Designing a minibinder for an Anaerococcus UPF0102 protein

How does a small protein cover an oily patch ringed with charges? That is the problem posed by this largely helical site on the Anaerococcus UPF0102 protein HMPREF0078_1106, where phenylalanine, isoleucine and leucine lie among lysines and acidic residues. Nonpolar groups gain from shedding water, while charged groups pay for it unless they find a partner.

Target sequence: MKSKKRTIGDFGEEIALKYLEKKGYQILDRNFLKYYGEIDIIAIKNDILTFVEVKTRKNDEFKPASLDVDYYKQERIKKTAQAYIMEKDLGEFLISFDVCEVYLENKTIHYIKNAFGD

Starting minibinder, 70 residues: SPDLTAAQVKAEVKKVLARKHPDATKKEAERVMSMLDTLIGYLGDPFKPVLKDNGITIDEAVDFLVRKAR

This is the structural model for those sequences.
């Protein structure tokens, strides 16, 4: 049985995916998993290969900053992204690591391009 | 307003399940309805306006729920 937290997070990811499509992104993959990390959404727009971490919140009332993709999680995401690039032979693209914050009650998305990396 | 009650949303989801996913097992359908209950409870109804505001049709929402139930 799927937990309430997982169900809510999955719904937030679906919303983030629709948002990216509306912004002109082509979705390449979702929930790309390695034993050392996972990437929620992989997309491309204007020759920029984009790896998106989705954060789902009910509202913004008590949230910490969405910017709390900690150092260790950032490193796991980067390692997982490198694996994707190698497996799909996508080494020619510029890279972006983005954060997509979904606020379900507020019906808002706070999208942060190049949230980490360089 | 076009807001539906939770019961009306559940009925609509059941209709879409029967129409689009006739191969869904009883266990899968039960998981779909459980996940729907979770989302309705979390969002505090109205669920359908949240879908509309995010460009998600009820059919697409049911496709998503079936995918996650499997």
């Amino acid at each position: 049985m799927k937990s309430k937290k997982r169900t809510i997070g999955d719904f937030g990811e679906e919303i983030a995916l629709k948002y990216l499509e509306k912004k002109g992104y082509q979705i390449l993959d979702r929930n790309f998993l390695k034993y050392y990390g996972e990437i929620d959404i992989i997309a491309i727009k204007n020759d920029i290969l984009t790896f998106v971490e989705v954060k789902t919140r009910k509202n913004d009332e008590f949230k910490p900053a969405s910017l709390d993709v900690d150092y260790y999680k950032q490193e796991r995401i980067k390692k997982t992204a490198q694996a994707y690039i190698m497996e799909k032979d996508l080494g020619e693209f510029l890279i972006s690591f983005d954060v997509c914050e979904v606020y379900l009650e507020n019906k808002t998305i706070h999208y942060i391009k190049n949230a980490f990396g360089d | 307003s076009p807001d539906l009650t939770a019961a009306q949303v559940k009925a609509e989801v059941k209709k879409v399940l029967a129409r689009k996913h006739p191969d869904a097992t009883k266990k899968e359908a039960e998981r779909v309805m459980s996940m729907l209950d979770t989302l309705i409870g979390y969002l505090g109804d109205p669920f359908k306006p949240v879908l509309k505001d995010n460009g998600i049709t009820i059919d697409e929402a049911v496709d998503f729920l079936v995918r996650k139930a499997r």

The binder meets the target with helices 2, 3 and 4 and one loop. Each trial makes one swap in the best binder so far, called the parent, and is compared with it. Every structure here, and the effect of every swap, is computed rather than measured.

Trial 1. Does F to N at position 64 give a tighter or a looser predicted binder? Prediction: far looser. In helix 4, the binder's F64 lies against the target's D10, F11 and E14. With asparagine, the binder has no reliable placement. A small polar amide probably cannot replace the broad nonpolar face of the ring.

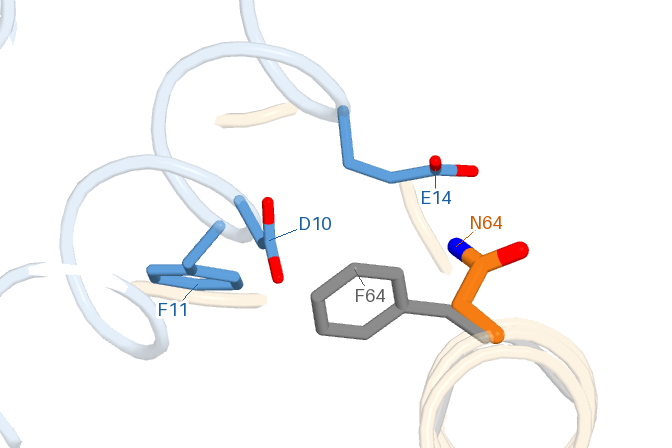
F to N at position 64, overlaid on the parent's pose, with the old side chain gray, the new one orange and target D10, F11 and E14 blue. The close-ups each come from a single predicted structure, whose polar contacts are dashed; some don't hold up in repeat predictions, and the text doesn't count them.

Trial 2. With D to W at position 53, is the design expected to bind less or more avidly? Prediction: about equally avidly, so the parent stays. D53, in binder helix 3, forms a salt bridge with target K107. Tryptophan gives that up but spreads across target I15, V102, Y103, L104, K107 and T108. Elsewhere, binder K52 reaches target K107, and binder F47 leaves target F11. The gains and losses appear to cancel.

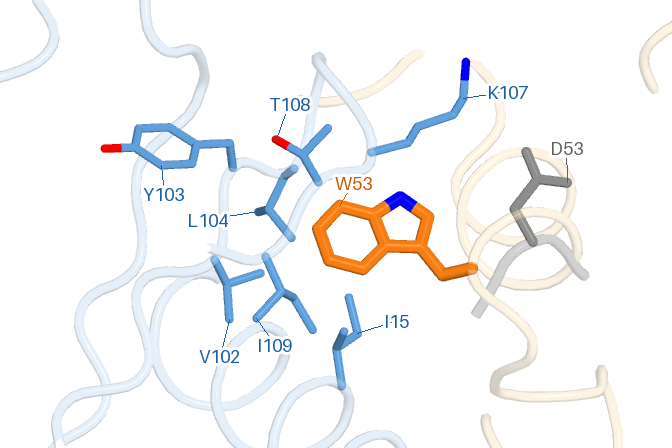
D to W at position 53, with target I15, V102, Y103, L104, K107, T108 and I109.

Trial 3. Weaker or stronger, as modelled: the binder with Y to V at position 42? Prediction: much weaker. From binder helix 2, Y42 touches target I8, K58 and L104 and hydrogen-bonds with K58. Valine leaves the complex uncertain, probably because it is too short to span those residues.

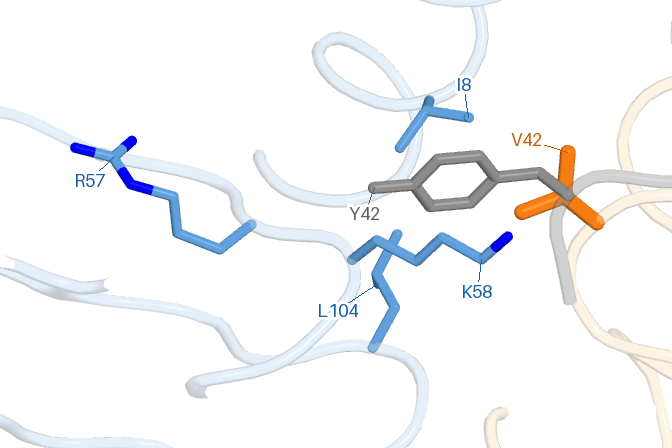
Y to V at position 42, with target I8, R57, K58 and L104.

Trial 4. Is the version with F to A at position 47 a better predicted binder? Prediction: no, a far poorer one. F47, in binder helix 3, rests on target F11, and the alanine variant finds no convincing fit. That contact disappears harmlessly in trial 2, so the ring may matter more for supporting the binder's own fold.

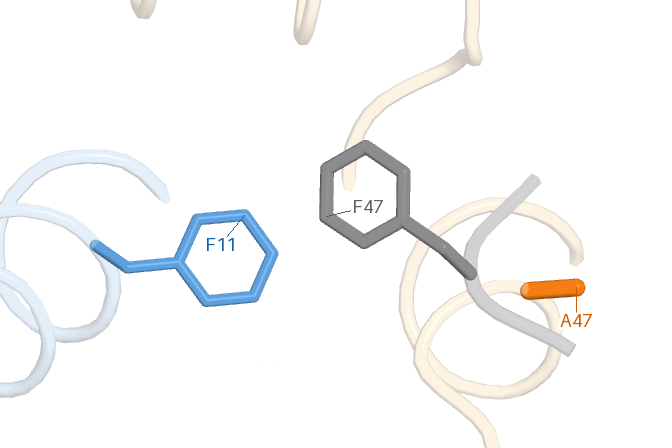
F to A at position 47, beside target F11.

Trial 5. Does D to I at position 53 cost predicted affinity? Prediction: yes, a great deal. The swap removes the charge that pairs with target K107, and no dependable complex emerges. Yet tryptophan removes the same charge without penalty. Isoleucine may lack the reach to compensate, or its branching near the backbone may suit helix 3 poorly.

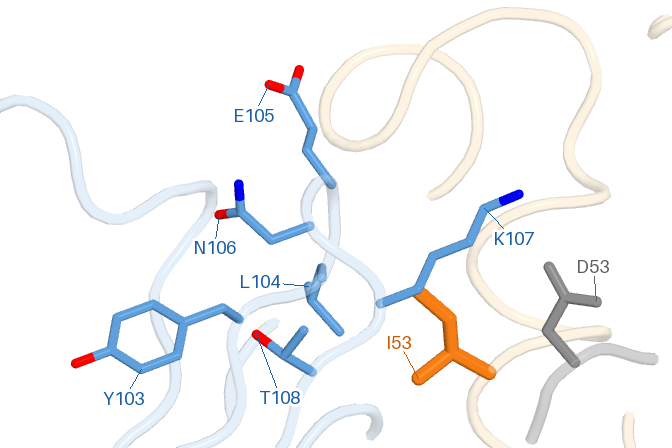
D to I at position 53, overlaid on the parent's pose, with target Y103 through T108.

Trial 6. Is modelled binding tighter or looser with K to T at position 68? Prediction: looser. K68, in binder helix 4, lies against target D10 and forms a salt bridge with it. Threonine, short and neutral, touches target K2 instead. Losing the charge pair is the likely cost.

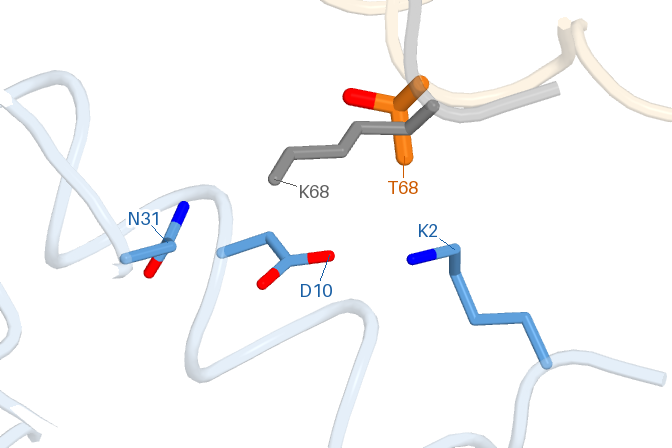
K to T at position 68, with target K2, D10 and N31.

Trial 7. Should we expect less or more avid binding from P to N at position 46? Prediction: far less avid. P46, in binder helix 3, has no consistent contact with the target, yet the asparagine variant cannot be placed with any certainty. The contacts do not explain this result.

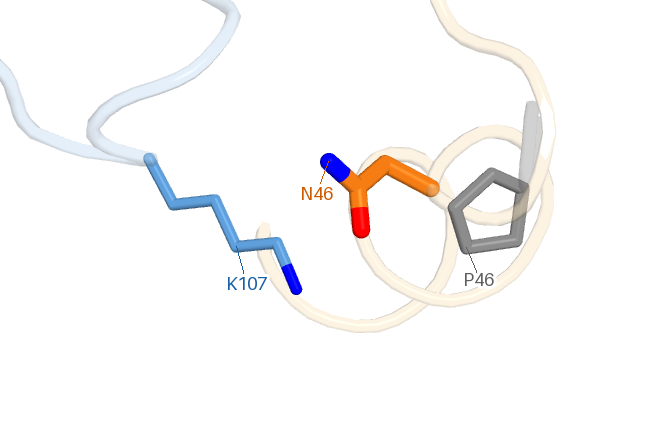
P to N at position 46, overlaid on the parent's pose, with target K107.

Trial 8. Weaker or stronger, as computed: the binder with M to L at position 35? Prediction: much weaker. M35, in binder helix 2, lies along target K2 and T7, and with leucine the whole arrangement becomes doubtful. Both side chains are nonpolar, which points to shape: slender, flexible methionine may fit where forked leucine cannot.

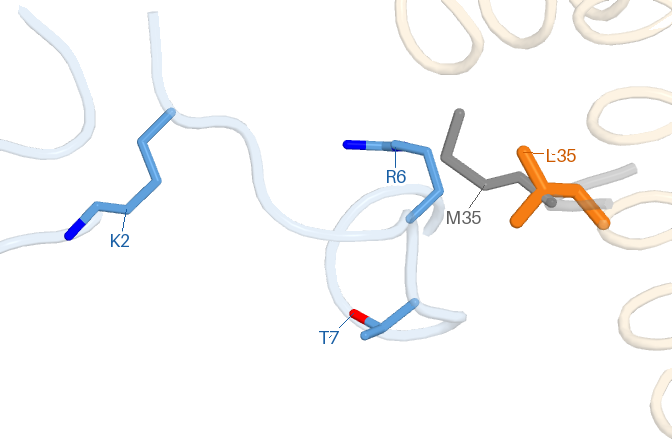
M to L at position 35, with target K2, R6 and T7.

Trial 9. Does N to Q at position 54 make a better predicted binder? Prediction: no, the two are about on par, and the parent stays. N54, in binder helix 3, sits against target I15. The longer glutamine only grazes target Y19 and K22, and binder F47 loses touch with target F11. Neither amide seems to offer an advantage over the other.

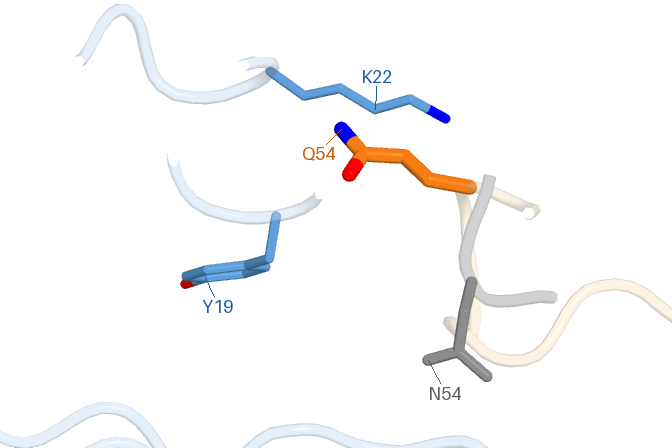
N to Q at position 54, with the parent overlaid on the new pose beside target Y19 and K22.

Trial 10. Does the variant with A to F at position 61 lose predicted affinity? Prediction: no, it gains a great deal and becomes the parent. A61, in binder helix 4, makes no lasting target contact, whereas phenylalanine reaches target F11. The backbone of binder G55 also gains a hydrogen bond to target K18. The ring plausibly fills a gap among the nonpolar side chains surrounding F11.

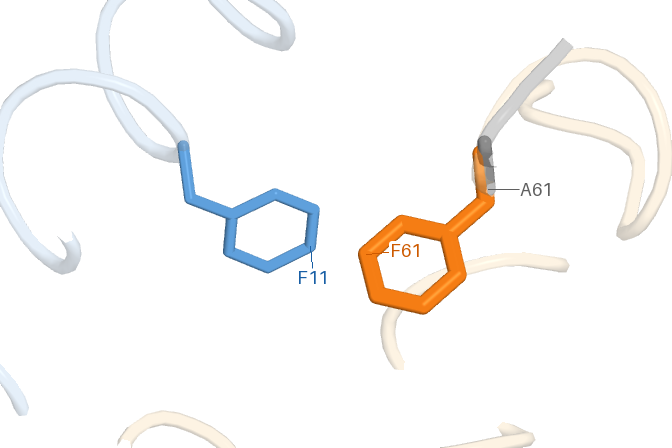
A to F at position 61, beside target F11.

Trial 11. Is the predicted grip tighter or looser with L to G at position 39? Prediction: far looser. L39, in binder helix 2, nestles against target T7, I8 and F11, and the glycine variant has no trustworthy bound structure. Glycine probably leaves a hollow, and its flexibility may also unsettle the helix.

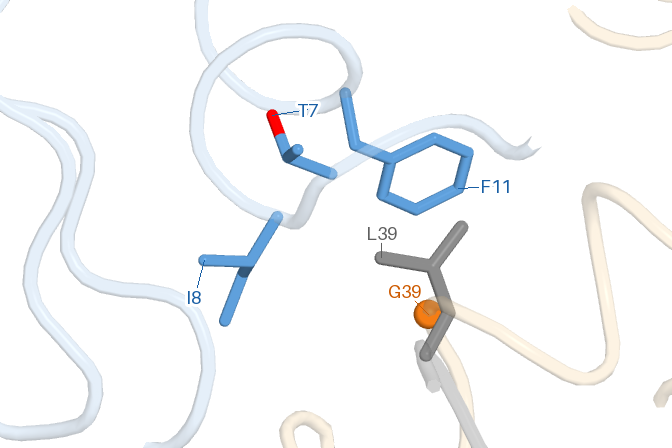
L to G at position 39, with target T7, I8 and F11.

Trial 12. With F to V at position 61, is the design expected to bind less or more avidly? Prediction: less avidly. Valine only brushes target F11, where phenylalanine makes full contact. Binder E60 now leans on target K18, but binder L39, L51 and D53 lose packing against target I8, F11 and K107, respectively. This position appears to need reach as well as oiliness.

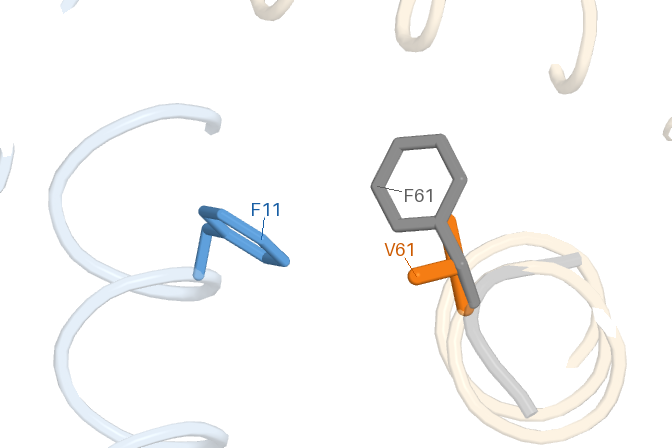
F to V at position 61, beside target F11.

Trial 13. Weaker or stronger, as modelled: the binder with N to A at position 54? Prediction: stronger, and the swap joins F61 in the parent. Alanine keeps the contact with target I15, and its backbone gains a hydrogen bond to target K22. A small, helix-friendly side chain may suit I15 better than either amide while letting the lysine approach.

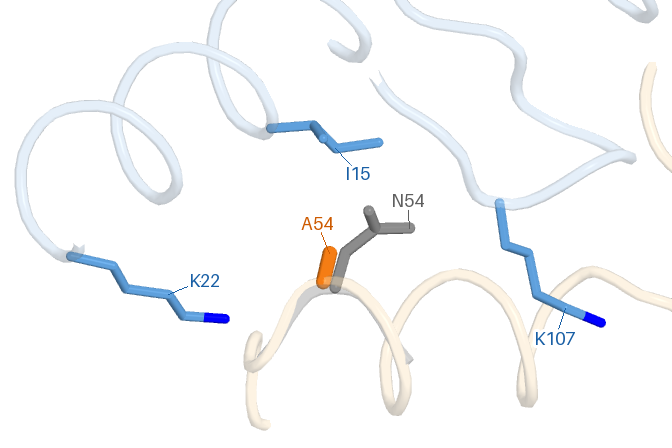
N to A at position 54, with target I15, K22 and K107.

Trial 14. Is the version with E to D at position 60 a better predicted binder? Prediction: no, a poorer one. E60, in binder helix 4, forms a salt bridge with target K18, which aspartate hardly reaches. Binder P49 picks up target K107, while binder K68 loses a hydrogen bond to target N31. The charge is unchanged, so the side chain is probably just one carbon too short.

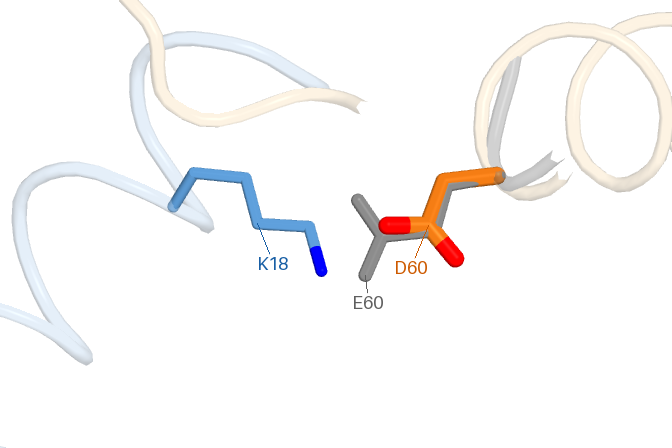
E to D at position 60, beside target K18.

Trial 15. Does K to Q at position 68 cost predicted affinity? Prediction: yes, the loss is large. Glutamine still touches target D10 and hydrogen-bonds to target K2, but lacks lysine's salt bridge to D10 and its hydrogen bond to target N31. Binder M35 also parts from target K2. Together with the threonine result, this suggests that the positive charge matters.

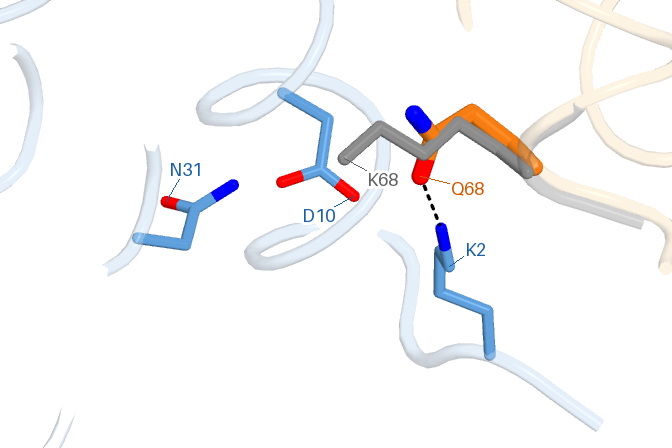
K to Q at position 68, with target K2, D10 and N31.

Trial 16. Does L to F at position 39 give a tighter or a looser predicted binder? Prediction: far looser. Phenylalanine touches target T7, I8 and F11 just as leucine does, but other contacts shift. Binder M35, T38 and F47 lose target K2, T7 and F11, respectively, while binder L43, P49 and I56 gain target E105, K107 and F11. The ring may be too bulky, nudging the binder into a poorer fit.

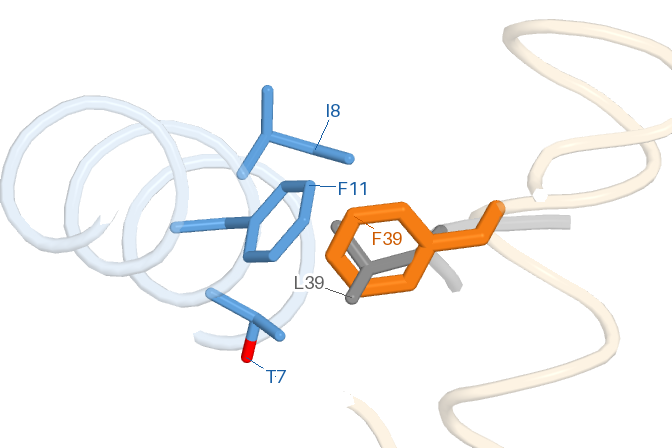
L to F at position 39, with target T7, I8 and F11.

Trial 17. Should we expect less or more avid binding from P to L at position 46? Prediction: more avid, and this variant becomes the parent. Proline only skims target E105, whereas leucine settles against it. The gain comes although binder Y42 loses its hydrogen bond to the backbone of target K58 and binder F47 leaves target F11. Since asparagine fares badly in an earlier parent, nonpolar bulk is a likelier explanation than simply removing proline.

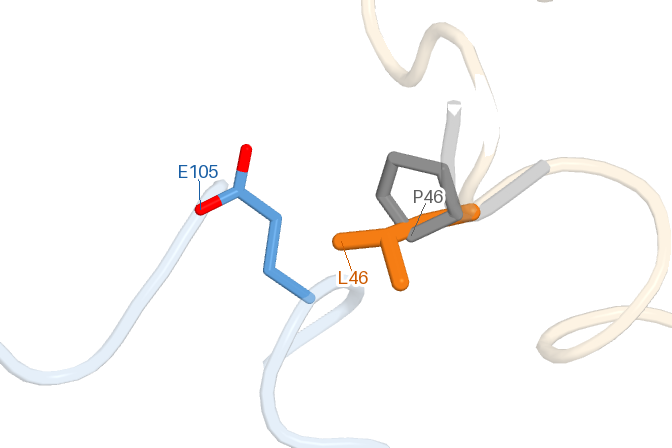
P to L at position 46, beside target E105.

Trial 18. Weaker or stronger, as computed: the binder with T to K at position 38? Prediction: neither, so the parent stays. T38, in binder helix 2, touches target K4 and T7. Lysine keeps both, adds target S3 and hydrogen-bonds to the backbone of target K2, while binder Y42 gains target K4. Placing a positive charge among the target's lysines may offset the added contacts.

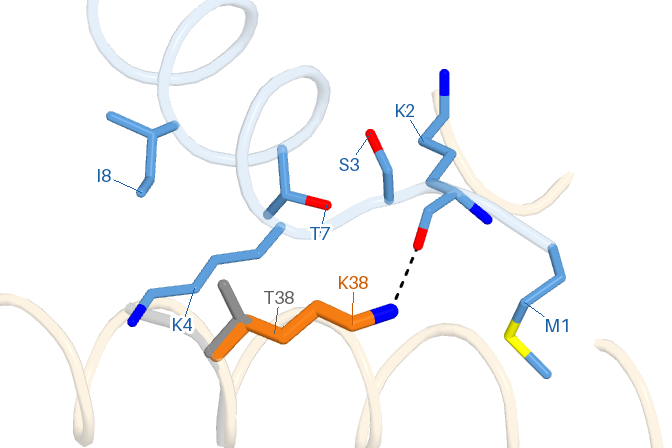
T to K at position 38, with target M1, K2, S3, K4, T7 and I8.

The best design of the series combines A to F at position 61, N to A at position 54 and P to L at position 46. It is predicted to bind far better than the start, and its interface is modelled with confidence.

Final sequence: SPDLTAAQVKAEVKKVLARKHPDATKKEAERVMSMLDTLIGYLGDLFKPVLKDAGITIDEFVDFLVRKAR

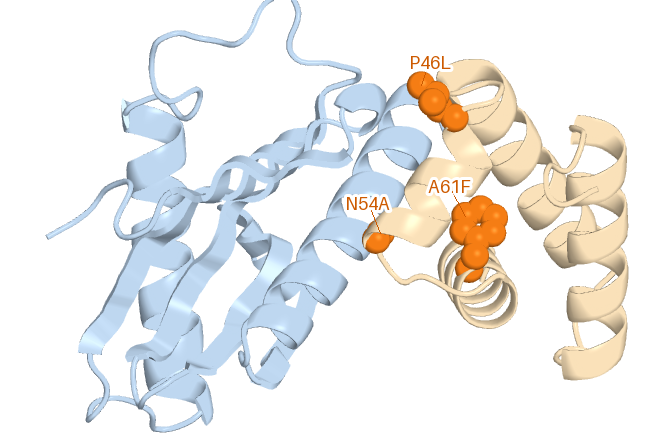
The whole final complex, with the target pale blue, the binder pale orange and the side chains that differ from the start as orange spheres.

So what does this target want? The predictions favor a nonpolar cradle around its F11, formed by binder L39, V50, L51, F61 and F64, with large rings at 61 and 64 and a mid-sized leucine at 39. Around that center, they favor binder Y42 across target I8, K58 and L104, a flexible methionine at 35 by target T7, leucine at 46 against target E105, and a small alanine at 54 by target I15 and K22. Binder F47 is worth keeping, perhaps for the fold. At the rim, they favor opposite charges with enough reach: binder E60 for target K18, and binder K68 for target D10.

The predictions argue against shrinking the binder's interface aromatics, emptying or overfilling position 39, shortening the acid at 60 or neutralizing 68, and against leucine at 35, asparagine at 46 or isoleucine at 53. Extra contacts at 38 and 53 bring no clear predicted gain, so matching shape and charge appears to count for more than touching more of the target.